The target is a thioredoxin-like protein from Bacteroidales.

Target sequence: MMLKNRIGEQATDFSYTLASGKTGTLHQVKSDYSLLLFYNPDCHACEETIAGIKASPILSQLIQSKTLTILSFYPDADIAIWKKHLIDIPKDWINGYDKELAVQNKRLYDLKAIPSLYLLDKNKNVLLKDTELTLIEEYLKTKNK

Starting binder sequence: QPFSYDFLENLLQIFRDRYRDNYYSGKGSGNYLSPEDMIRLLILLIRSYLRRQRRRYYYYRRRRRRRRRRRRRRR

Backbone model:
């Protein structure tokens, strides 16, 4: 069992690079909640998760009100395949890749399987770790009734 | 092991917060969840977890398999 980024801890920061070449960091994301998705473009389970987020009424409402930001993050090295599938990611998400492969090489997160979802608060404290969409929806419904 | 520690901690997070809301909101509020509804929620979350476990790609195990195939091809 890996003991990184546990519930109640501040999620480890990392840099992401957008398709434009602009950069940002996880901790710079400004919203009441952040949903961090570790994914691969060639991953069917990742496609299903992305579709589930797009179809979720509670997540759509929170994204529209800017209460929730989705950060989809590609942590692997095949940037060409990531670029090929950019159209599959909603434009109102932050979608980036790991230019220096820092998350993988420094083992900043316990990435044993993909997709992997983290729910974070505005200070980037972990609310739910390596979870699935149903738990995220339930948590957010409770907090945003 | 049927459930990961992360899943159990996520469940505790959800149900601890739910218990707190029930305690402070009281019966009859929109935030109150009956014991029966709590059980239904638990079953829902377990089903969701088991469905996810069948669909996940285990990143670490795939990397080990690819490395072993490359070494065989070089020999």
């Amino acid at each position: 069992m890996m003991l990184k980024n546990r519930i109640g801890e501040q999620a480890t920061d990392f840099s992401y690079t957008l398709a434009s070449g602009k950069t940002g960091t996880l901790h710079q994301v400004k919203s009441d909640y952040s949903l961090l998705l570790f994914y691969n473009p060639d991953c069917h389970a990742c496609e299903e998760t992305i579709a589930g987020i797009k179809a979720s009424p509670i997540l759509s409402q929170l994204i529209q009100s800017k209460t929730l930001t989705i950060l989809s993050f590609y942590p692997d090295a095949d940037i060409a395949i990531w670029k090929k599938h950019l159209i599959d990611i909603p434009k109102d998400w932050i979608n980036g890749y790991d230019k220096e492969l820092a998350v993988q090489n420094k083992r900043l997160y316990d990435l044993k399987a993909i997709p992997s979802l983290y729910l974070l608060d505005k200070n980037k404290n972990v609310l739910l770790k390596d979870t699935e969409l149903t738990l995220i929806e339930e948590y957010l419904k409770t907090k945003n009734k | 092991q049927p459930f990961s520690y992360d899943f159990l901690e996520n469940l505790l997070q959800i149900f601890r917060d739910r218990y707190r809301d029930n305690y402070y909101s009281g019966k009859g509020s929109g935030n109150y969840l009956s014991p029966e509804d709590m059980i239904r929620l638990l079953i829902l979350l377990i089903r969701s977890y088991l469905r996810r476990q069948r669909r996940r790609y285990y990143y670490y195990r795939r990397r080990r398999r690819r490395r072993r195939r490359r070494r065989r091809r070089r020999r």

Every structure and outcome here is a computed prediction, and none has been tested experimentally.

Problem: The template is the best binder so far, initially the starting sequence. Answer with up, down or flat: how do the replacements Glu9Asp and Leu41Ala affect its predicted binding?

Solution: Far down. In the template, Glu9 of helix 1 forms a salt bridge with target Arg6, and Leu41 of helix 2 rests against target Glu138. The mutant cannot be placed reliably on the target. Both side chains are shorter and may fall short of their partners, so the template is unchanged.

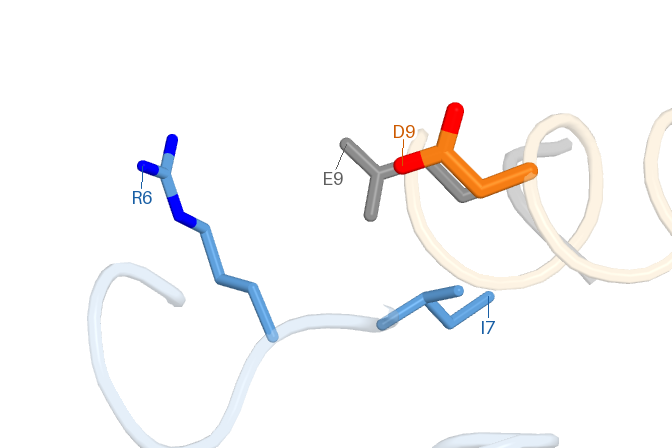
Glu9Asp near target Arg6 and Ile7, with the old side chain gray, the new one orange and target residues blue. The close-ups each come from a single predicted structure, whose polar contacts are dashed; the text counts only contacts that most of the models share.

Problem: How would Asn10Gly and Arg63Val change the binder's engagement with the target?

Solution: Predicted engagement weakens greatly, and the binder's position becomes uncertain. Asn10 lies against target Leu128 and Leu135 while hydrogen-bonding to the Lys129 backbone. Arg63, in helix 3, touches target Gln104. Glycine offers no side chain for packing or bonding and tends to loosen a helix, which may contribute.

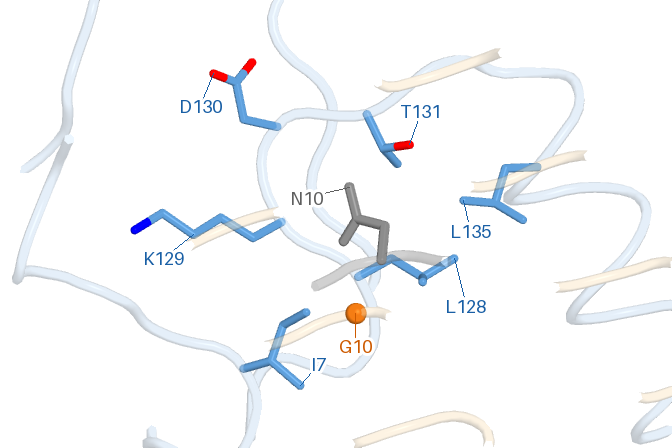
Asn10Gly beside target Leu128, Lys129 and Leu135.

Problem: If Tyr5Phe and Asp6Phe were made, would binding suffer?

Solution: Yes, predicted binding would suffer badly. Early in helix 1, Tyr5 touches target Met1, and Asp6 pairs with target Lys129 despite the like charge of nearby Asp130. Phenylalanine at position 6 removes that repulsion but also the salt bridge, perhaps a poor trade. No dependable binding arrangement emerges.

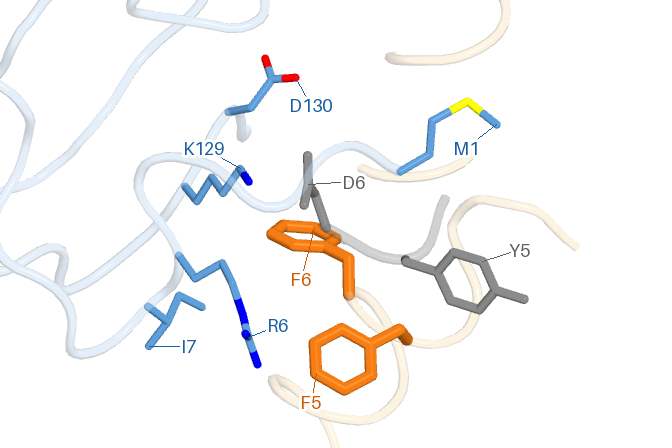
Tyr5Phe and Asp6Phe with target Met1, Lys129 and Asp130.

Problem: Up, down or flat: what do Asp6His and Arg20Tyr do to predicted binding?

Solution: Down. His6 touches target Met2, Lys129 and Asp130 but lacks the salt bridge. Tyr20 ends Arg20's charge conflict with target Lys143 without finding a lasting partner. The binder shifts: Glu9 gains contact with target Ile7, while Phe7 and Asn10 leave target Leu135. Relieving like charges apparently does not cover the losses.

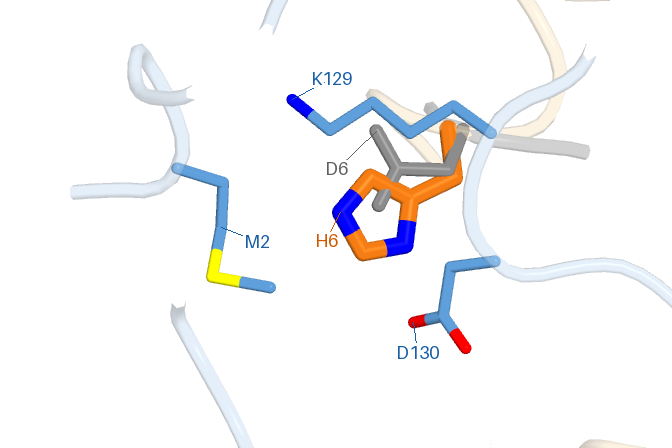
Asp6His among target Met2, Lys129 and Asp130.

Problem: How would Ser48Gln and Tyr59Glu alter engagement?

Solution: It is predicted to weaken sharply, with no convincing placement of the binder. Ser48, in helix 2, hydrogen-bonds to target Thr134. Tyr59, in helix 3, bonds to target Gln104 and, backbone to backbone, to Lys112. Glutamine may be too long for the space beside Thr134, though the new charge at position 59 could also be responsible.

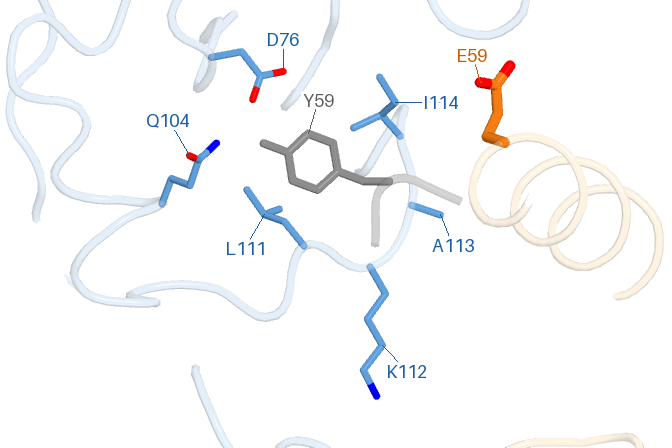
Tyr59Glu near target Gln104 and Lys112, with the mutant laid onto the template's pose.

Problem: Would binding suffer with Arg20Trp and Arg56Leu?

Solution: Yes, predicted binding drops. From the loop after helix 2, Arg56 hydrogen-bonds to the backbone of target Ala113 and Pro115 and forms a salt bridge with Asp130. Leucine can do neither and only grazes Ala113, a plausible cause. Trp20 finds no consistent partner, and the binder moves, again taking Phe7 and Asn10 off target Leu135.

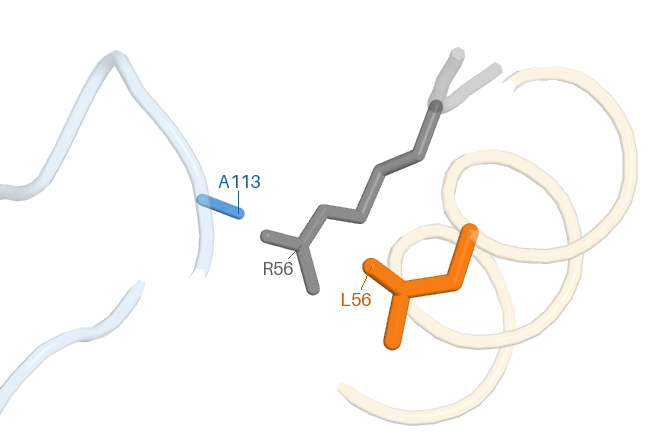
Arg56Leu beside target Ala113, with the template laid onto the mutant's pose.

Problem: Does predicted binding go up, go down or stay flat with Leu41Ala and Tyr49Phe?

Solution: It goes far down, and the complex is poorly defined. Tyr49, in helix 2, only brushes target Glu132, and phenylalanine preserves its ring. Suspicion therefore falls on trimming Leu41 back from target Glu138, although that replacement is not tested alone.

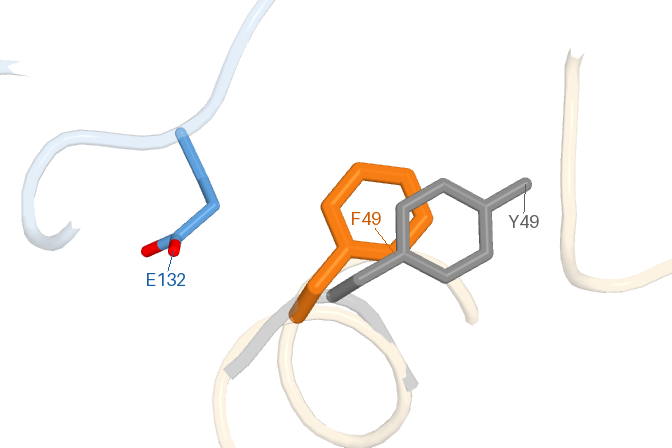
Tyr49Phe beside target Glu132.

Problem: What would Gln13Glu and Leu41Lys do to engagement?

Solution: They weaken predicted engagement severely, leaving no trustworthy fit. Gln13, in helix 1, sits among target Ile7, Leu128 and Tyr139 and hydrogen-bonds to the Leu127 backbone. Glutamate would put a charge into this largely nonpolar setting and lose the amide donor. Lys41 might be expected to pair with target Glu138, but no benefit appears.

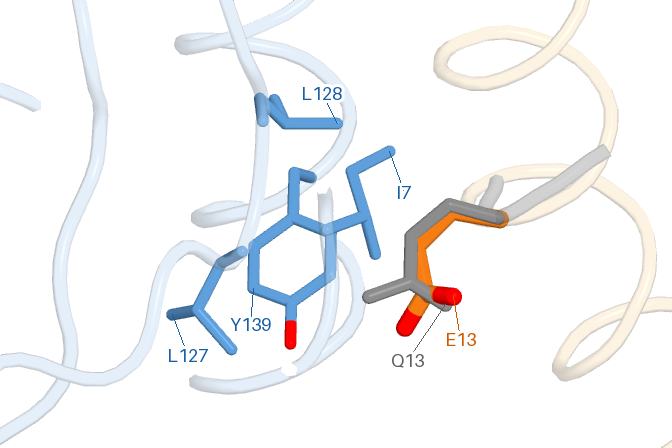
Gln13Glu among target Ile7, Leu127, Leu128 and Tyr139.

Problem: If Tyr57Leu and Tyr59Trp were made, would binding suffer?

Solution: No, predicted binding would hold about steady. The loop residue Tyr57 loses its backbone bond to target Ile114. Trp59 gives up the bonds to target Gln104 and Lys112 and instead lies against Ala113 and Ile114. The larger ring's nonpolar contact may offset the lost hydrogen bonds. With no clear gain, the template stays.

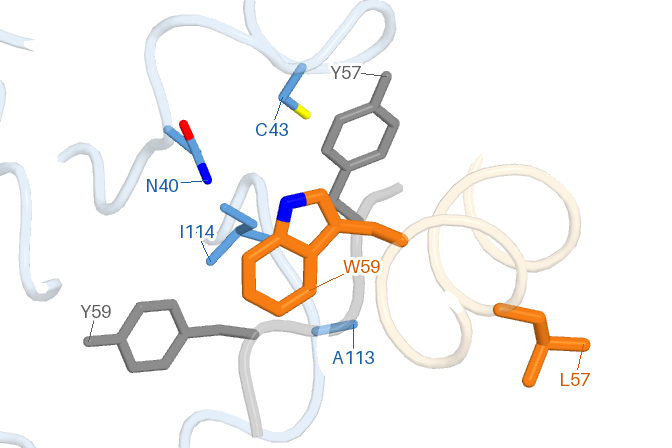
Tyr57Leu and Tyr59Trp near target Ala113 and Ile114, with the template laid onto the mutant's pose.

Problem: Up, down or flat: how do Asn10Leu and Arg18Gln affect predicted binding?

Solution: Steeply down. Arg18, in helix 1, makes only glancing contact with target Thr142, whereas Asn10 is closely engaged. Leucine might seem suited to target Leu128 and Leu135, but it cannot reproduce the hydrogen bond to the Lys129 backbone. That loss may be why the mutant finds no reliable position.

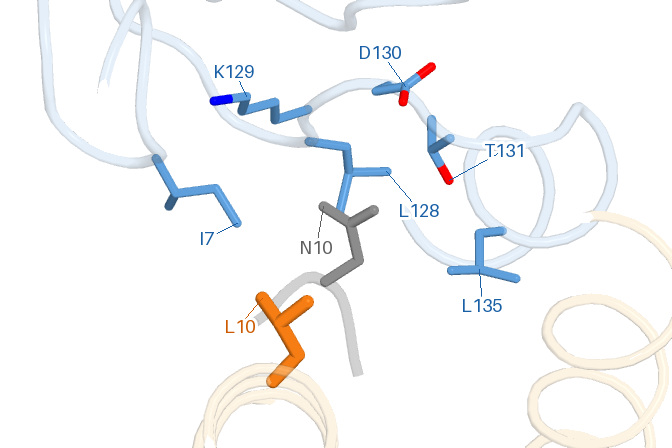
Asn10Leu near target Leu128, Lys129 and Leu135, with the mutant laid onto the template's pose.

Problem: How would Ser48Ala and Arg55Asn change engagement?

Solution: They strengthen predicted engagement, and this mutant becomes the template. Ala48 gives up serine's hydrogen bond to target Thr134 and nestles against both Thr134 and Glu132. At the end of helix 2, Asn55 loses arginine's salt bridge with target Glu48 and only skims Glu48 and Ala45. These contacts do not readily explain the gain. Alanine's small size and preference for helices may help, but neither replacement can be credited alone.

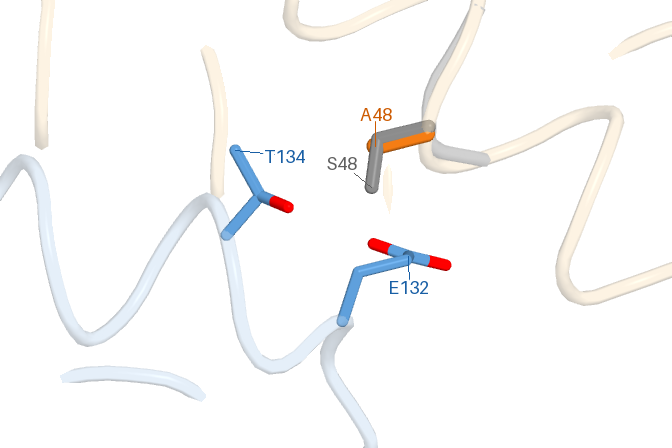
Ser48Ala beside target Glu132 and Thr134.

Problem: Would Tyr5Val and Arg62Ile make binding suffer?

Solution: No, predicted binding stays roughly level. Tyr5 touches target Met2 in this template, while Val5 has no regular partner. In helix 3, Ile62 loses arginine's salt bridge and hydrogen bond to target Asp42 and just reaches Asn40. A new salt bridge from binder Arg66 to target Asp76 may compensate. Neither replacement is carried forward.

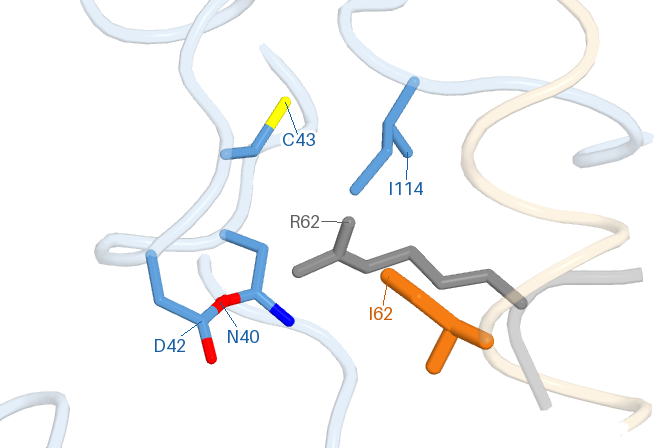
Arg62Ile near target Asn40 and Asp42.

Problem: Up, down or flat: where do Asp17Met and Asn55Glu take predicted binding?

Solution: Far down, with the binder's placement unresolved. Methionine cannot keep the salt bridge between Asp17, in helix 1, and target Lys143. Glutamate at position 55 would bring a negative charge close to target Glu48. Repulsion there is plausible, but the two effects cannot be separated.

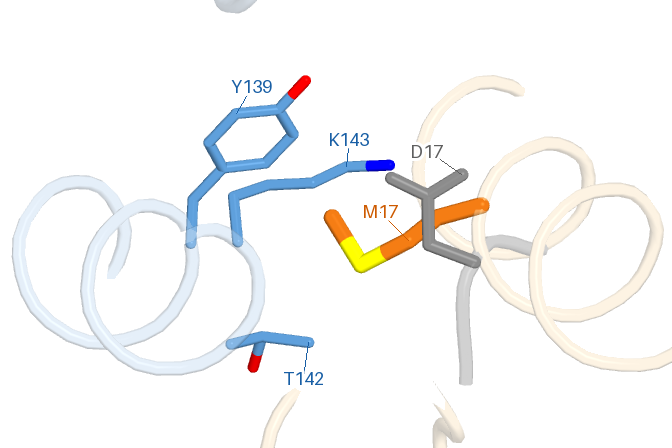
Asp17Met near target Tyr139, Thr142 and Lys143.

Problem: How would engagement respond to Asp17Asn and Arg52Tyr?

Solution: It is predicted to weaken greatly. Asn17 exchanges the salt bridge to target Lys143 for contact with Tyr139 and Thr142. The larger loss is in helix 2, where Arg52 forms salt bridges with target Asp130 and Glu132 and bonds to the Pro115 and Asp130 backbone. Tyr52 scarcely reaches Asp130, suggesting that this acidic loop needs a long, positive side chain.

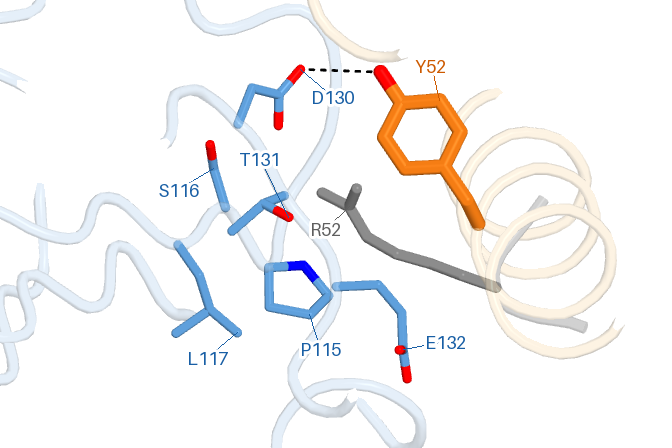
Arg52Tyr near target Pro115, Asp130 and Glu132.

Problem: If Ile14Leu and Asp17Leu were made, would binding suffer?

Solution: No, predicted binding would improve, and both replacements join the template. Ile14 touches only target Leu135, whereas Leu14 also reaches Glu138 and Tyr139. Leu17 gives up the salt bridge and lies against target Tyr139, Thr142 and Lys143. Binder Asn10 also gains packing against target Thr131 and Leu135, though Phe7 leaves Leu135.

About a turn apart on helix 1, the two leucines probably act together to cover a nonpolar stretch of the target's helix. The salt bridge is evidently dispensable here, so its loss need not explain the Met17 and Asn17 mutants.

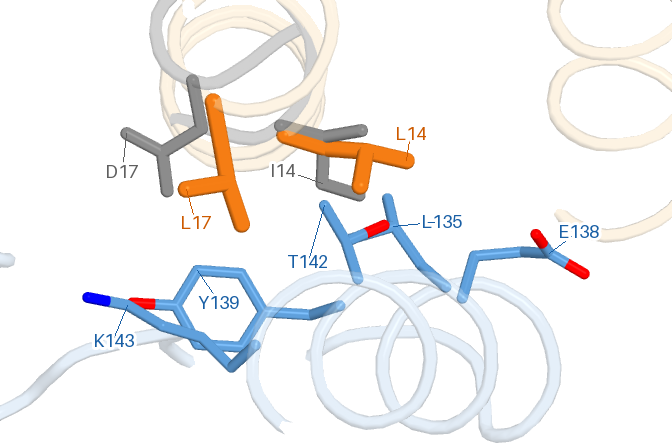
Ile14Leu and Asp17Leu against target Leu135, Glu138, Tyr139, Thr142 and Lys143.

Problem: Answer with up, down or flat: how do Arg62Trp and Arg72Phe affect predicted binding?

Solution: Far down. Neither of these helix 3 arginines holds a lasting contact in the current template. Trp62 gains contact with target Asn40 and Asp42, while Phe72 finds nothing. Meanwhile binder Asn10 lets go of target Thr131, and binder Phe7 of target Glu132. The new contact may come at the expense of how helix 1 sits.

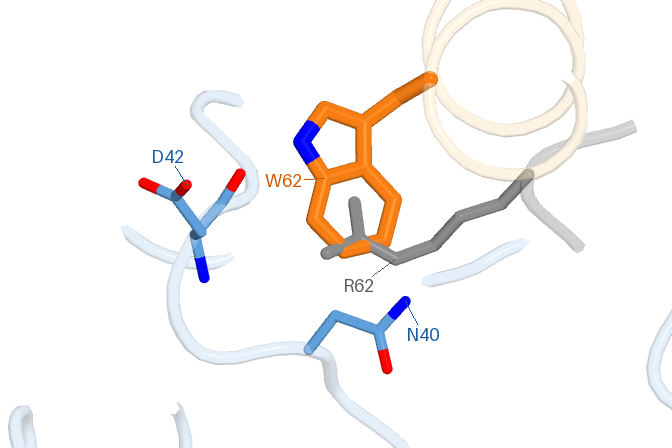
Arg62Trp beside target Asn40 and Asp42, with the template laid onto the mutant's pose.

Problem: How would Asn10Ser and Leu41Tyr change engagement?

Solution: Predicted engagement falls sharply, and no credible arrangement remains. Asn10 now hydrogen-bonds to target Thr131 as well as the Lys129 backbone, and serine is probably too short to do both. Tyrosine may also fit poorly where Leu41 meets target Glu138.

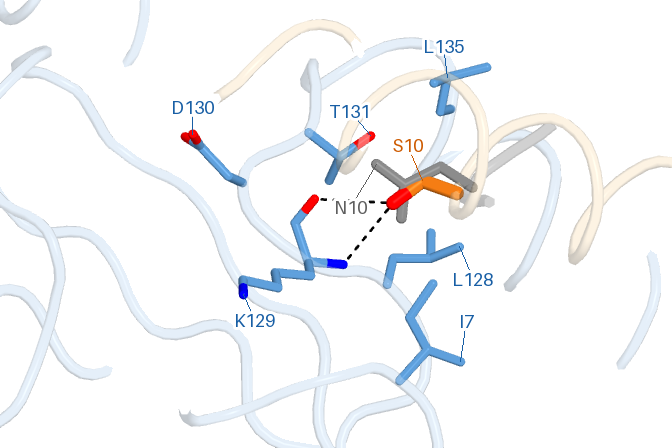
Asn10Ser among target Leu128, Lys129, Thr131 and Leu135.

Problem: Would binding suffer with Ser4Glu and Pro35Ala?

Solution: Yes, heavily, according to the prediction. Neither position 4, just before helix 1, nor position 35, in helix 2, contacts the target consistently before or after, so direct contacts offer no explanation. The binder nevertheless shifts, and Asn10 loses target Thr131 while Phe7 loses target Glu132. Serine and proline often help start helices, so the effect may run through the binder's own shape.

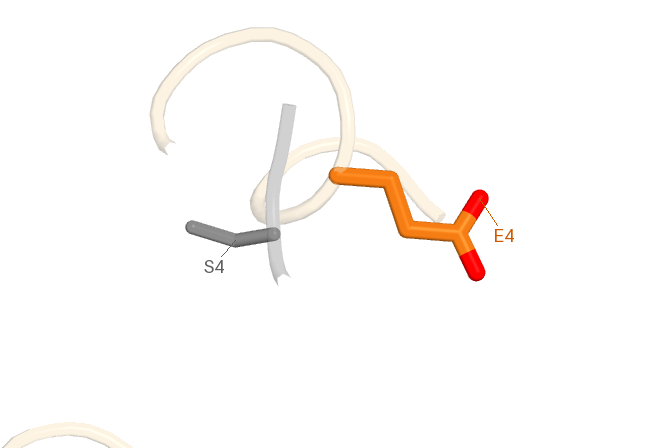
Ser4Glu, with no target residue close enough to be drawn.

Problem: Up, down or flat: what do Leu44Ile and Arg62Trp do to predicted binding?

Solution: Far down. In helix 2, Ile44 extends leucine's contact with target Thr134 to Leu135 and Glu138, and Trp62 meets target Asn40 and Asp76. The binder shifts and gains salt bridges to target Glu138 and Lys145, but Asn10 and Phe7 again lose target Thr131 and Glu132. Both Trp62 mutants share that loss, which casts suspicion on tryptophan without isolating it.

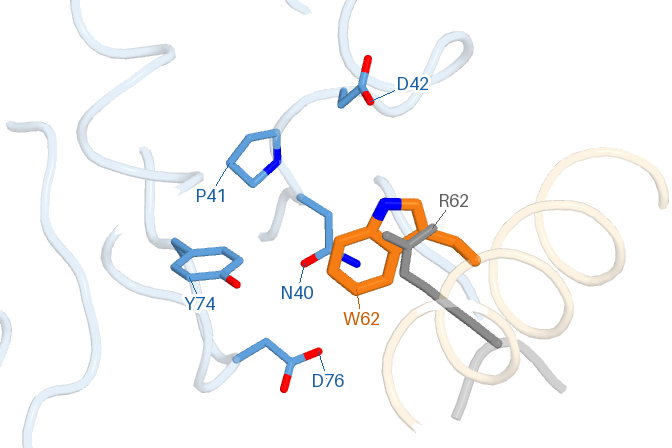
Arg62Trp near target Asn40, Asp42 and Asp76.

The best design carries Ile14Leu, Asp17Leu, Ser48Ala and Arg55Asn. It is predicted to bind far better than the starting binder, and its interface is modelled with confidence.

Final binder sequence: QPFSYDFLENLLQLFRLRYRDNYYSGKGSGNYLSPEDMIRLLILLIRAYLRRQRNRYYYYRRRRRRRRRRRRRRR

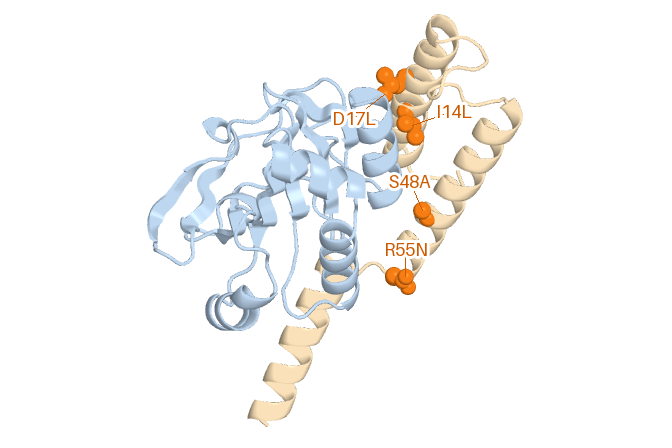
The whole final complex, with the target pale blue, the binder pale orange and side chains that differ from the start as orange spheres.

Because replacements come in pairs, lessons about single positions are inferences. In helix 1, the predictions favor leucines at 14 and 17 across the target surface from Leu135 to Lys143. They also favor neutral amides that both pack and bond to the target's backbone: Asn10 at Lys129 and Gln13 at Leu127. Asp6 supplies a negative charge for target Lys129.

In helix 2, the favored design keeps leucines at 41, 44 and 45 against target Thr134, Leu135 and Glu138, with a small residue at 48 and neutral asparagine at 55. Arg52 and the loop's Arg56 supply positive charge for the target's acidic loop around Asp130 and Glu132. Positions 5, 57 and 59 appear to tolerate some uncharged alternatives.

The predictions disfavor mutants that replace Asn10 or Leu41, remove the charge at 6, 52 or 56, or introduce glutamate at 13, 55 or 59. Tryptophan at 62 and the pairing of Ser4Glu with Pro35Ala also fare poorly. Above all, they favor close packing along the target's helix that leaves Asn10 in place, over extra contacts gained while dislodging it.